The target is large ribosomal subunit protein uL10 from a Deltaproteobacteria bacterium. Its site runs along a C-terminal helix rich in leucine and methionine and onto neighboring helices, strands and loops.

Target sequence: MKGERNLKKQEKIDLVQSLKKDWERLAGIVAVDFTGLKVDEITEVRQRIKQSGGNFQVIKNTLIKIAAQEAGLKDLPEFLEGPTALGWHHNEIVSLVKILAEMSKKYEHLKIKGGIVEGSKLDAAGIAELSRLPSRQELLAQFAGGLASGPRQMLMLMKALSQKMAGLLDALKNKKSA

The starting design, a 75-residue minibinder with two helices: SEEEEIEELEREMEEVLREAEIFMRLLLRMIEELKEIGGEGAEEMARELEEMYRELKESYEEHKREFEEFKRERQ

Backbone model:
């Protein structure tokens, strides 16, 4: 009886310490709702992410909160309403985001909640915008093949961001004096 | 309401500013990788990305300054 309680508590402690260590160096981490996802669908998502060098894990929200606080991910708890799975990557966050965006379109029960990318929080819409960037592997493959489509995609997205900033600011100014 | 619409636009502006910040950091990482690869092709692509970075940074700083000024005037 006492030994079982100690092992359960120790298992939670070990998990939190493992997550803290793994989360101290991230390119990004994304939270998703997986409620209603079938086991083979979760397995496909996990395998796709693992093949990209990322990680995908279902974790109880209380443990996520503890590990995130200890790893300096102060904004991560904002995305923890309901059952949560986390995807994270140490080096190439765009690959992870593209996989999750693709899987979210394929499986209606997989819903992106938001995440922390390059140290900044983004909601689901921001994650979707990042999925439009070429991944590191795609960019390097296009470069090696003598293709210019990667730089063009990046230029288009840069101009779209600039236009969106200008448009939102104009909209704000027009509403200020109404 | 008008106030709710303004607050929503402010949240959208804050989000797009964060997206621009992330895009700039990703550009810098890609530039660094291209410089490590080296050679004429990689260096030319790095220069193209550096120009994109400078243009986005200038746009970002201008719009961020105007947004911060807008927020101060609303208080």
């Amino acid at each position: 009886m006492k030994g079982e309680r100690n092992l359960k508590k120790q298992e939670k402690i070990d998990l939190v310490q493992s997550l803290k260590k793994d989360w101290e160096r991230l390119a990004g981490i994304v939270a998703v709702d997986f409620t209603g996802l079938k086991v083979d669908e979760i397995t496909e998502v996990r395998q796709r992410i693992k093949q990209s060098g990322g990680n995908f894990q279902v974790i109880k929200n209380t443990l996520i909160k503890i590990a995130a606080q200890e790893a300096g991910l102060k904004d991560l708890p904002e995305f923890l309403e309901g059952p949560t799975a986390l995807g994270w990557h140490h080096n190439e966050i765009v690959s992870l985001v593209k996989i999750l965006a693709e899987m979210s379109k394929k499986y209606e029960h997989l819903k992106i909640k938001g995440g922390i990318v390059e140290g900044s929080k983004l909601d689901a819409a921001g994650i979707a915008e990042l999925s439009r960037l070429p991944s590191r592997q795609e960019l390097l493959a296009q470069f090696a093949g003598g293709l210019a489509s990667g730089p063009r995609q990046m230029l288009m997205l840069m101009k779209a961001l600039s236009q969106k900033m200008a448009g939102l600011l104009d909209a704000l100014k027009n509403k200020k004096s109404a | 309401s008008e106030e709710e619409e303004i607050e929503e636009l402010e949240r959208e502006m804050e989000e797009v500013l964060r997206e621009a910040e992330i895009f700039m950091r990703l550009l810098l990482r890609m530039i660094e990788e291209l410089k490590e690869i080296g050679g004429e092709g990689a260096e030319e692509m790095a220069r193209e990305l550096e120009e994109m970075y400078r243009e986005l940074k200038e746009s970002y700083e201008e719009h961020k300054r105007e947004f911060e000024e807008f927020k101060r005037e609303r208080q």

All structures and binding changes here come from a computational model, not from measurement. Each mutant makes replacements in the working design, the best binder so far.

## Positions 5 and 15

What do E5M and E15Y do together? Binder Glu5 forms a salt bridge with target Lys175, and Glu15 hydrogen-bonds to the backbone of target Asp123.

Predicted binding is weaker. Both new side chains only graze the target, and the binder shifts, taking its Leu9 off target Ala171 and Leu172. The lost polar links may have held the first helix in place.

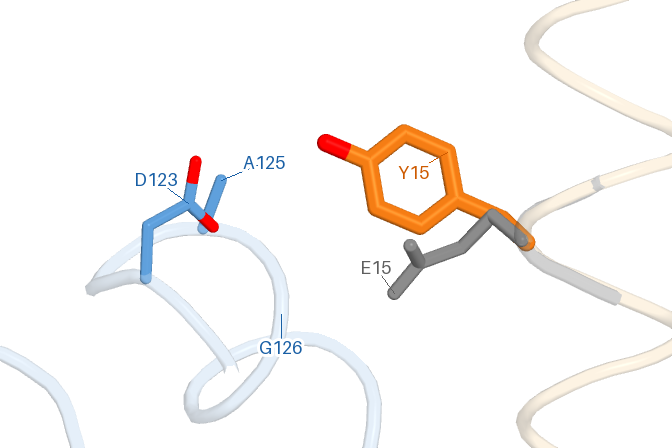
E15Y near target Asp123 and Ala125, with the old side chain gray, the new one orange and target residues blue. Here and below, any dashes link polar atoms that lie close in one sampled model; the text follows the consensus of the predictions, so the two can differ.

## Position 60

Binder Tyr60 just brushes target Met165, so what follows from Y60R?

The ranking hardly moves. Arg60 rests against Met165, but binder Glu15 and Glu19 lose contacts, perhaps offsetting the gain.

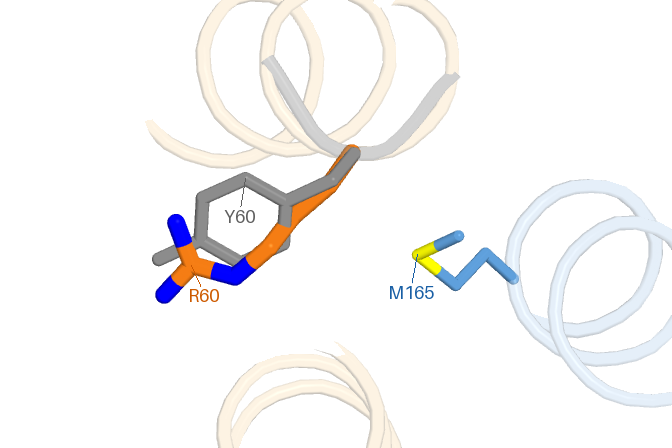
Y60R beside target Met165.

## Positions 45 and 52

How do M45A and M52V fare? Binder Met45 lies against target Phe143 and Pro151, and Met52 against target Pro151, Met154, Leu155 and Met158.

Predicted affinity is about the same. Ala45 scarcely reaches Phe143, while Val52 keeps every partner except Pro151. Binder Glu48 and Leu49 now cover that proline, which may compensate.

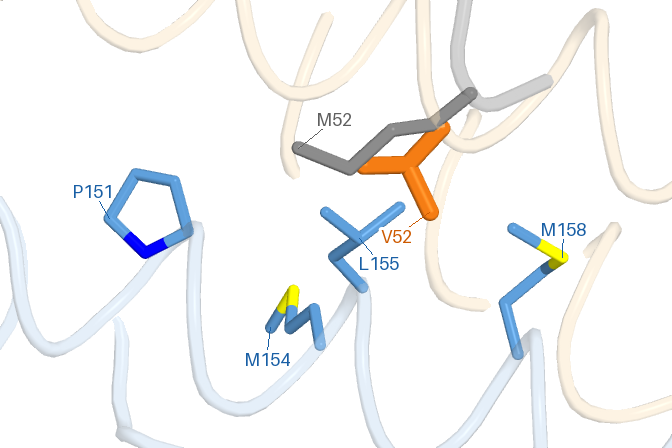
M52V with target Pro151, Met154, Leu155 and Met158.

## Position 52

What if M52F puts a ring on that same hydrophobic patch?

Predicted binding is essentially unchanged. Phe52 meets target Pro151, Met154 and Leu155 but lets go of Met158. The patch seems to accept nonpolar side chains of several sizes.

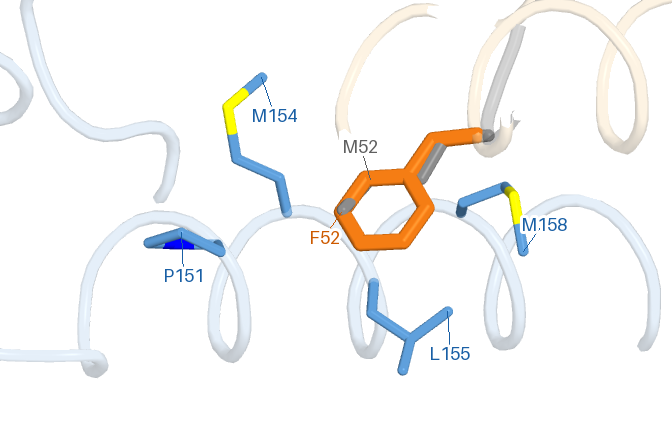
M52F with target Pro151, Met154, Leu155 and Met158.

## Positions 25 and 52

What comes of R25F with M52D? Binder Arg25 hydrogen-bonds to target Ser120 and the Glu118 backbone, while Met52 covers the hydrophobic patch.

This mutant ranks lower. Phe25 touches Glu118 without the hydrogen bonds, and Asp52 retains only target Leu155. Losing those bonds, placing a charge on a greasy surface, or both could be responsible.

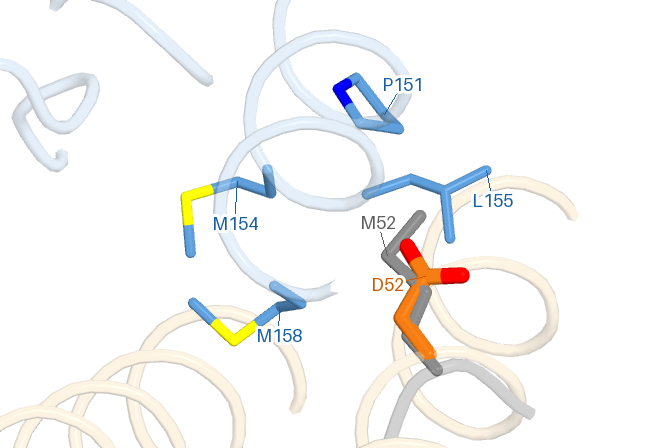
M52D with target Pro151, Met154, Leu155 and Met158.

## Positions 2 and 29

What is the effect of E2I and R29Y? Binder Glu2 skims target Lys175 and Ala178, and Arg29 makes a salt bridge with target Glu118.

Predicted binding is far weaker. The model cannot place this binder reliably, so its contacts are unknown. The missing salt bridge is a plausible cause, though the replacements are not separated here.

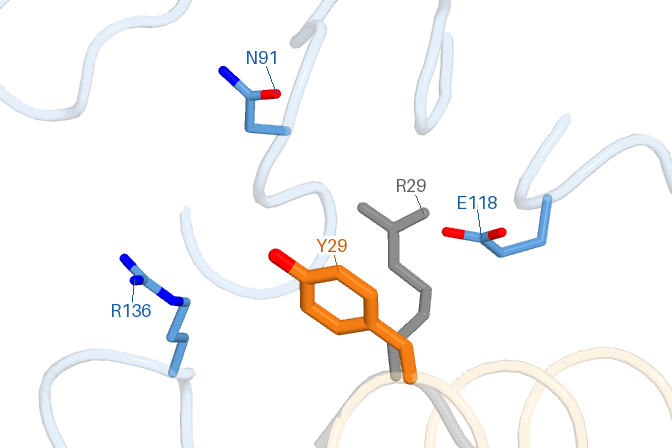
R29Y laid onto the earlier pose, near target Asn91, Glu118 and Arg136.

## Position 2

How does E2N affect that light touch on target Lys175 and Ala178?

The mutant ranks about level with the working design. Asn2 hydrogen-bonds to the Lys175 backbone, but a bond between chain ends, which often fray, may be worth little.

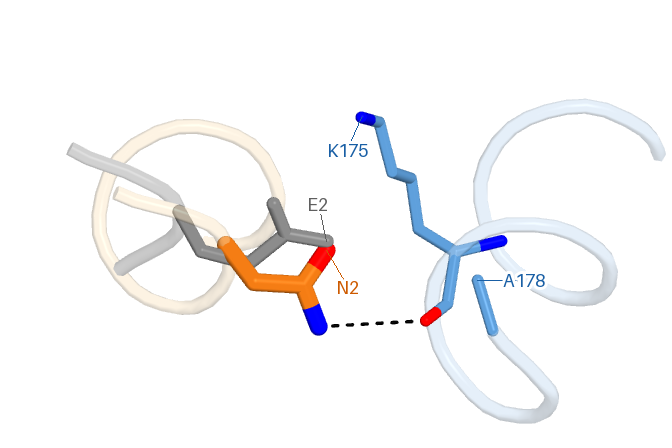
E2N near target Lys175 and Ala178.

## Position 66

What happens when E66K reverses a charge? Binder Glu66 leans on target Leu169 and pairs with target Lys173.

Predicted affinity holds steady. Lys66 keeps the Leu169 contact and loses the salt bridge, suggesting that this bridge contributes little.

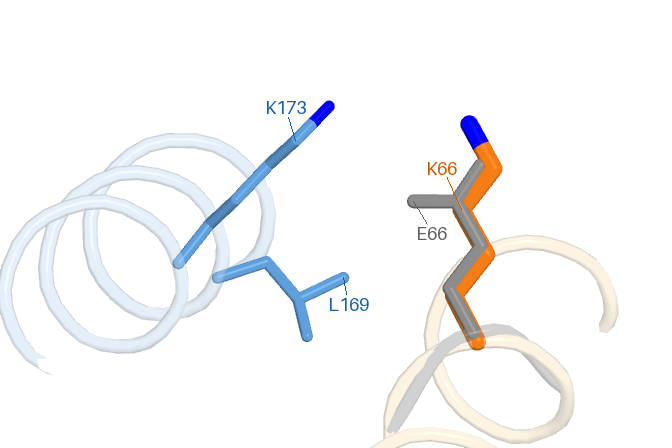
E66K with target Leu169 and Lys173.

## Positions 5 and 19

Where do E5K and E19Q lead? Binder Glu5 pairs with target Lys175, and Glu19 touches target Gly126 and Glu129.

They are predicted to weaken binding. Lys5 only grazes target Leu168, Gln19 keeps just Glu129, and the binder shifts. Both mutants lacking Glu5 lose the same Leu9 packing, hinting that its salt bridge positions the helix.

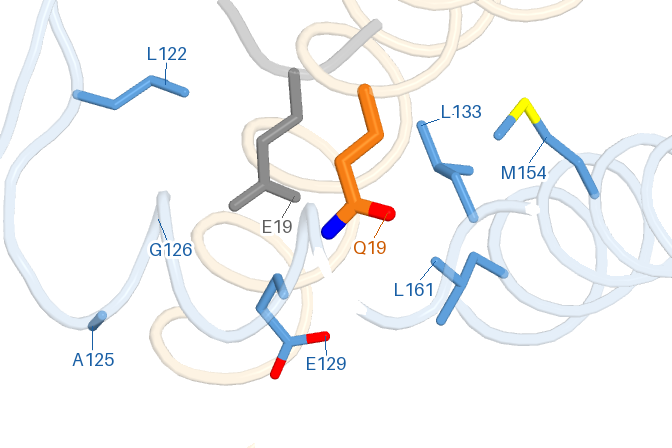
E19Q among target residues including Gly126, Glu129 and Leu161.

## Position 37

Binder Ile37 sits against target Leu140, so what does I37E bring?

Predicted binding is stronger, and this mutant replaces the start as the working design. Glu37 forms a salt bridge with target Arg136, a likely source of the gain. Binder Arg29 also reaches target Ala27, His90 and Asn91, while binder Glu15 leaves the like-charged target Asp123.

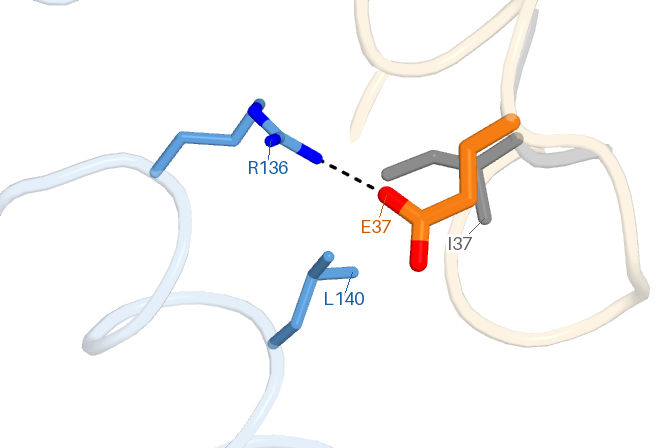
I37E with target Arg136 and Leu140.

## Positions 26 and 27

What about L26M with L27V? Binder Leu26 now contacts target Val94, and Leu27 brushes target Met154.

Predicted affinity is lower. Met26 meets target Ile93, Glu118 and Leu130, and Val27 remains marginal. Binder Met52 loses target Pro151, but the contacts offer no clear explanation.

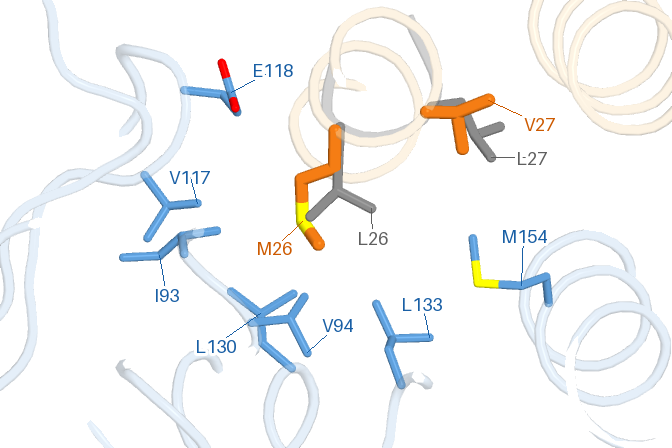
L26M and L27V near target Ile93, Val94, Glu118, Leu130 and Met154.

## Positions 13 and 37

What if M13V and E37D shorten two side chains? Binder Met13 nestles against target Met165, Leu168 and Leu169, and Glu37 pairs with target Arg136.

Together they are predicted to diminish binding. Val13 loses Met165, and Asp37 has a backbone hydrogen bond with Arg136 in place of the salt bridge. Reach probably matters at one or both positions.

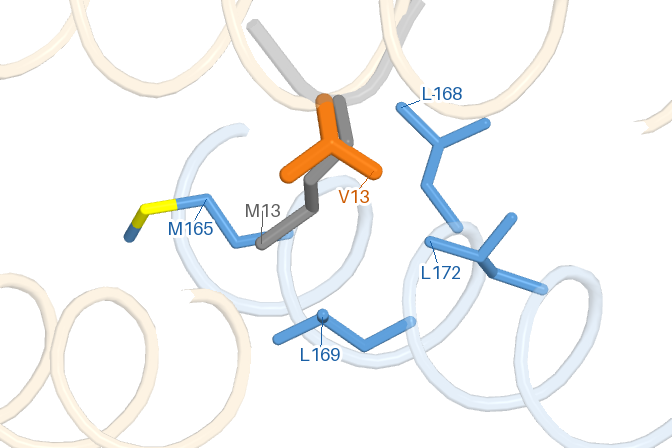
M13V with target Met165, Leu168, Leu169 and Leu172.

## Positions 12 and 25

How does the design respond to E12A and R25E? Binder Glu12 touches target Leu168, and Arg25 hydrogen-bonds to target Glu118 and Ser120.

It ranks lower. Ala12 still meets Leu168, whereas Glu25 loses the hydrogen bonds and sets a negative charge beside Glu118. That makes R25E the likelier cause.

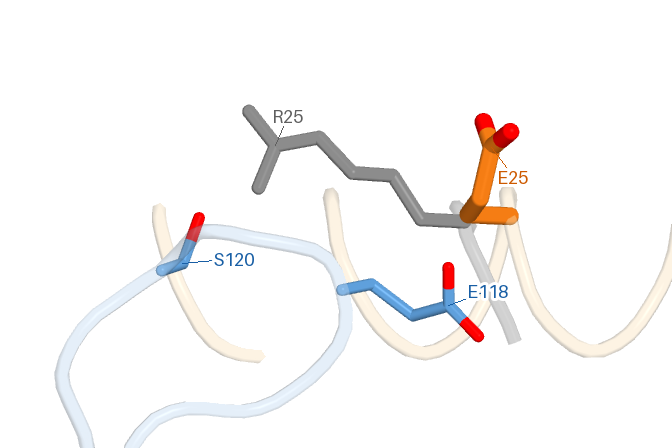
R25E beside target Glu118 and Ser120.

## Positions 26 and 40

What results from L26I with E40R? Binder Leu26 rests on target Val94, while Glu40 has no lasting target contact.

The pair is predicted to boost binding, and both replacements join the working design. Ile26 lies against target Ile93 and Leu130, and Arg40 finds no steady partner. Met26 reached those residues too, so the difference may lie in isoleucine's branched shape, the retained binder Leu27 or the altered charge.

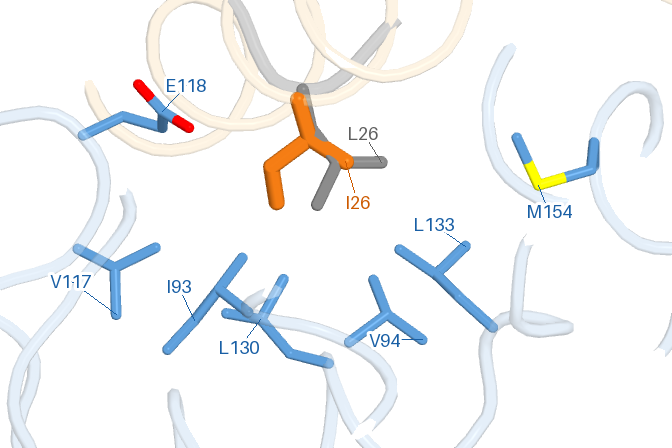
L26I near target Ile93, Val94 and Leu130.

## Positions 19 and 22

What do E19L and I22V change? Binder Glu19 now only skims target Leu161, and Ile22 contacts target Val117, Ser120 and Leu122.

Predicted affinity is higher, and both are kept. Leu19 fits among target Leu122, Glu129, Leu130 and Leu161, while Val22 trades Ser120 for Leu130. A leucine-lined hollow plausibly suits leucine better than glutamate, though Val22 may share the credit.

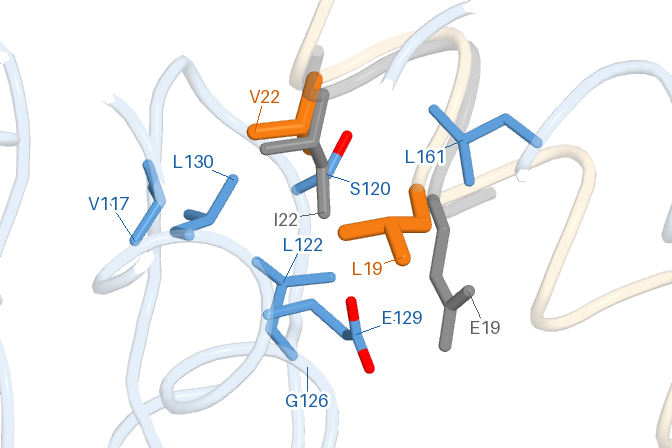
E19L and I22V with target Val117, Leu122, Glu129, Leu130 and Leu161.

## What the predictions favor

The best design carries E19L, I22V, L26I, I37E and E40R, and ranks far higher than the start, with a confidently predicted interface: SEEEEIEELEREMEEVLRLAEVFMRILLRMIEELKEEGGRGAEEMARELEEMYRELKESYEEHKREFEEFKRERQ

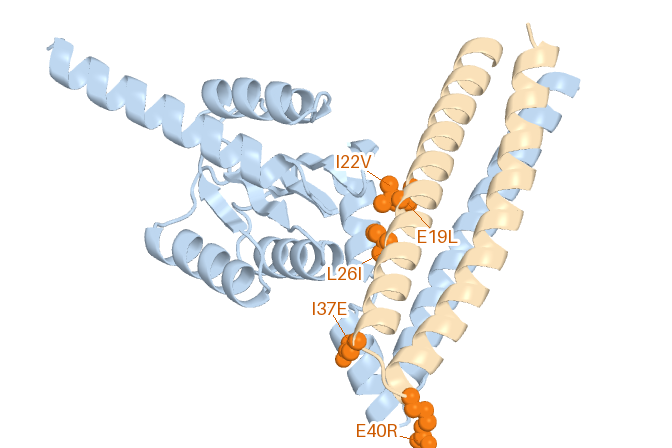
The final complex, with the target pale blue, the binder pale orange and changed side chains as orange spheres.

The predictions favor a long nonpolar face. Binder Leu9, Met13, Val16, Phe23, Phe67 and Phe70 follow the target's C-terminal helix, while aliphatic side chains at 19, 22 and 26 gather around target Leu130. Position 52 tolerates methionine, valine or phenylalanine.

Around that face they favor complementary polar groups: Glu5 for target Lys175, Arg25 for target Ser120 and the Glu118 backbone, Arg29 for the Glu118 charge, and Glu37 for target Arg136. Binder positions 2, 60 and 66 appear more forgiving.

The changes to avoid are removing those polar links, putting an acid at 25 or 52, shortening 13 and 37, and combining Met26 with Val27. These cautions all come from paired replacements, so each residue's share remains an inference.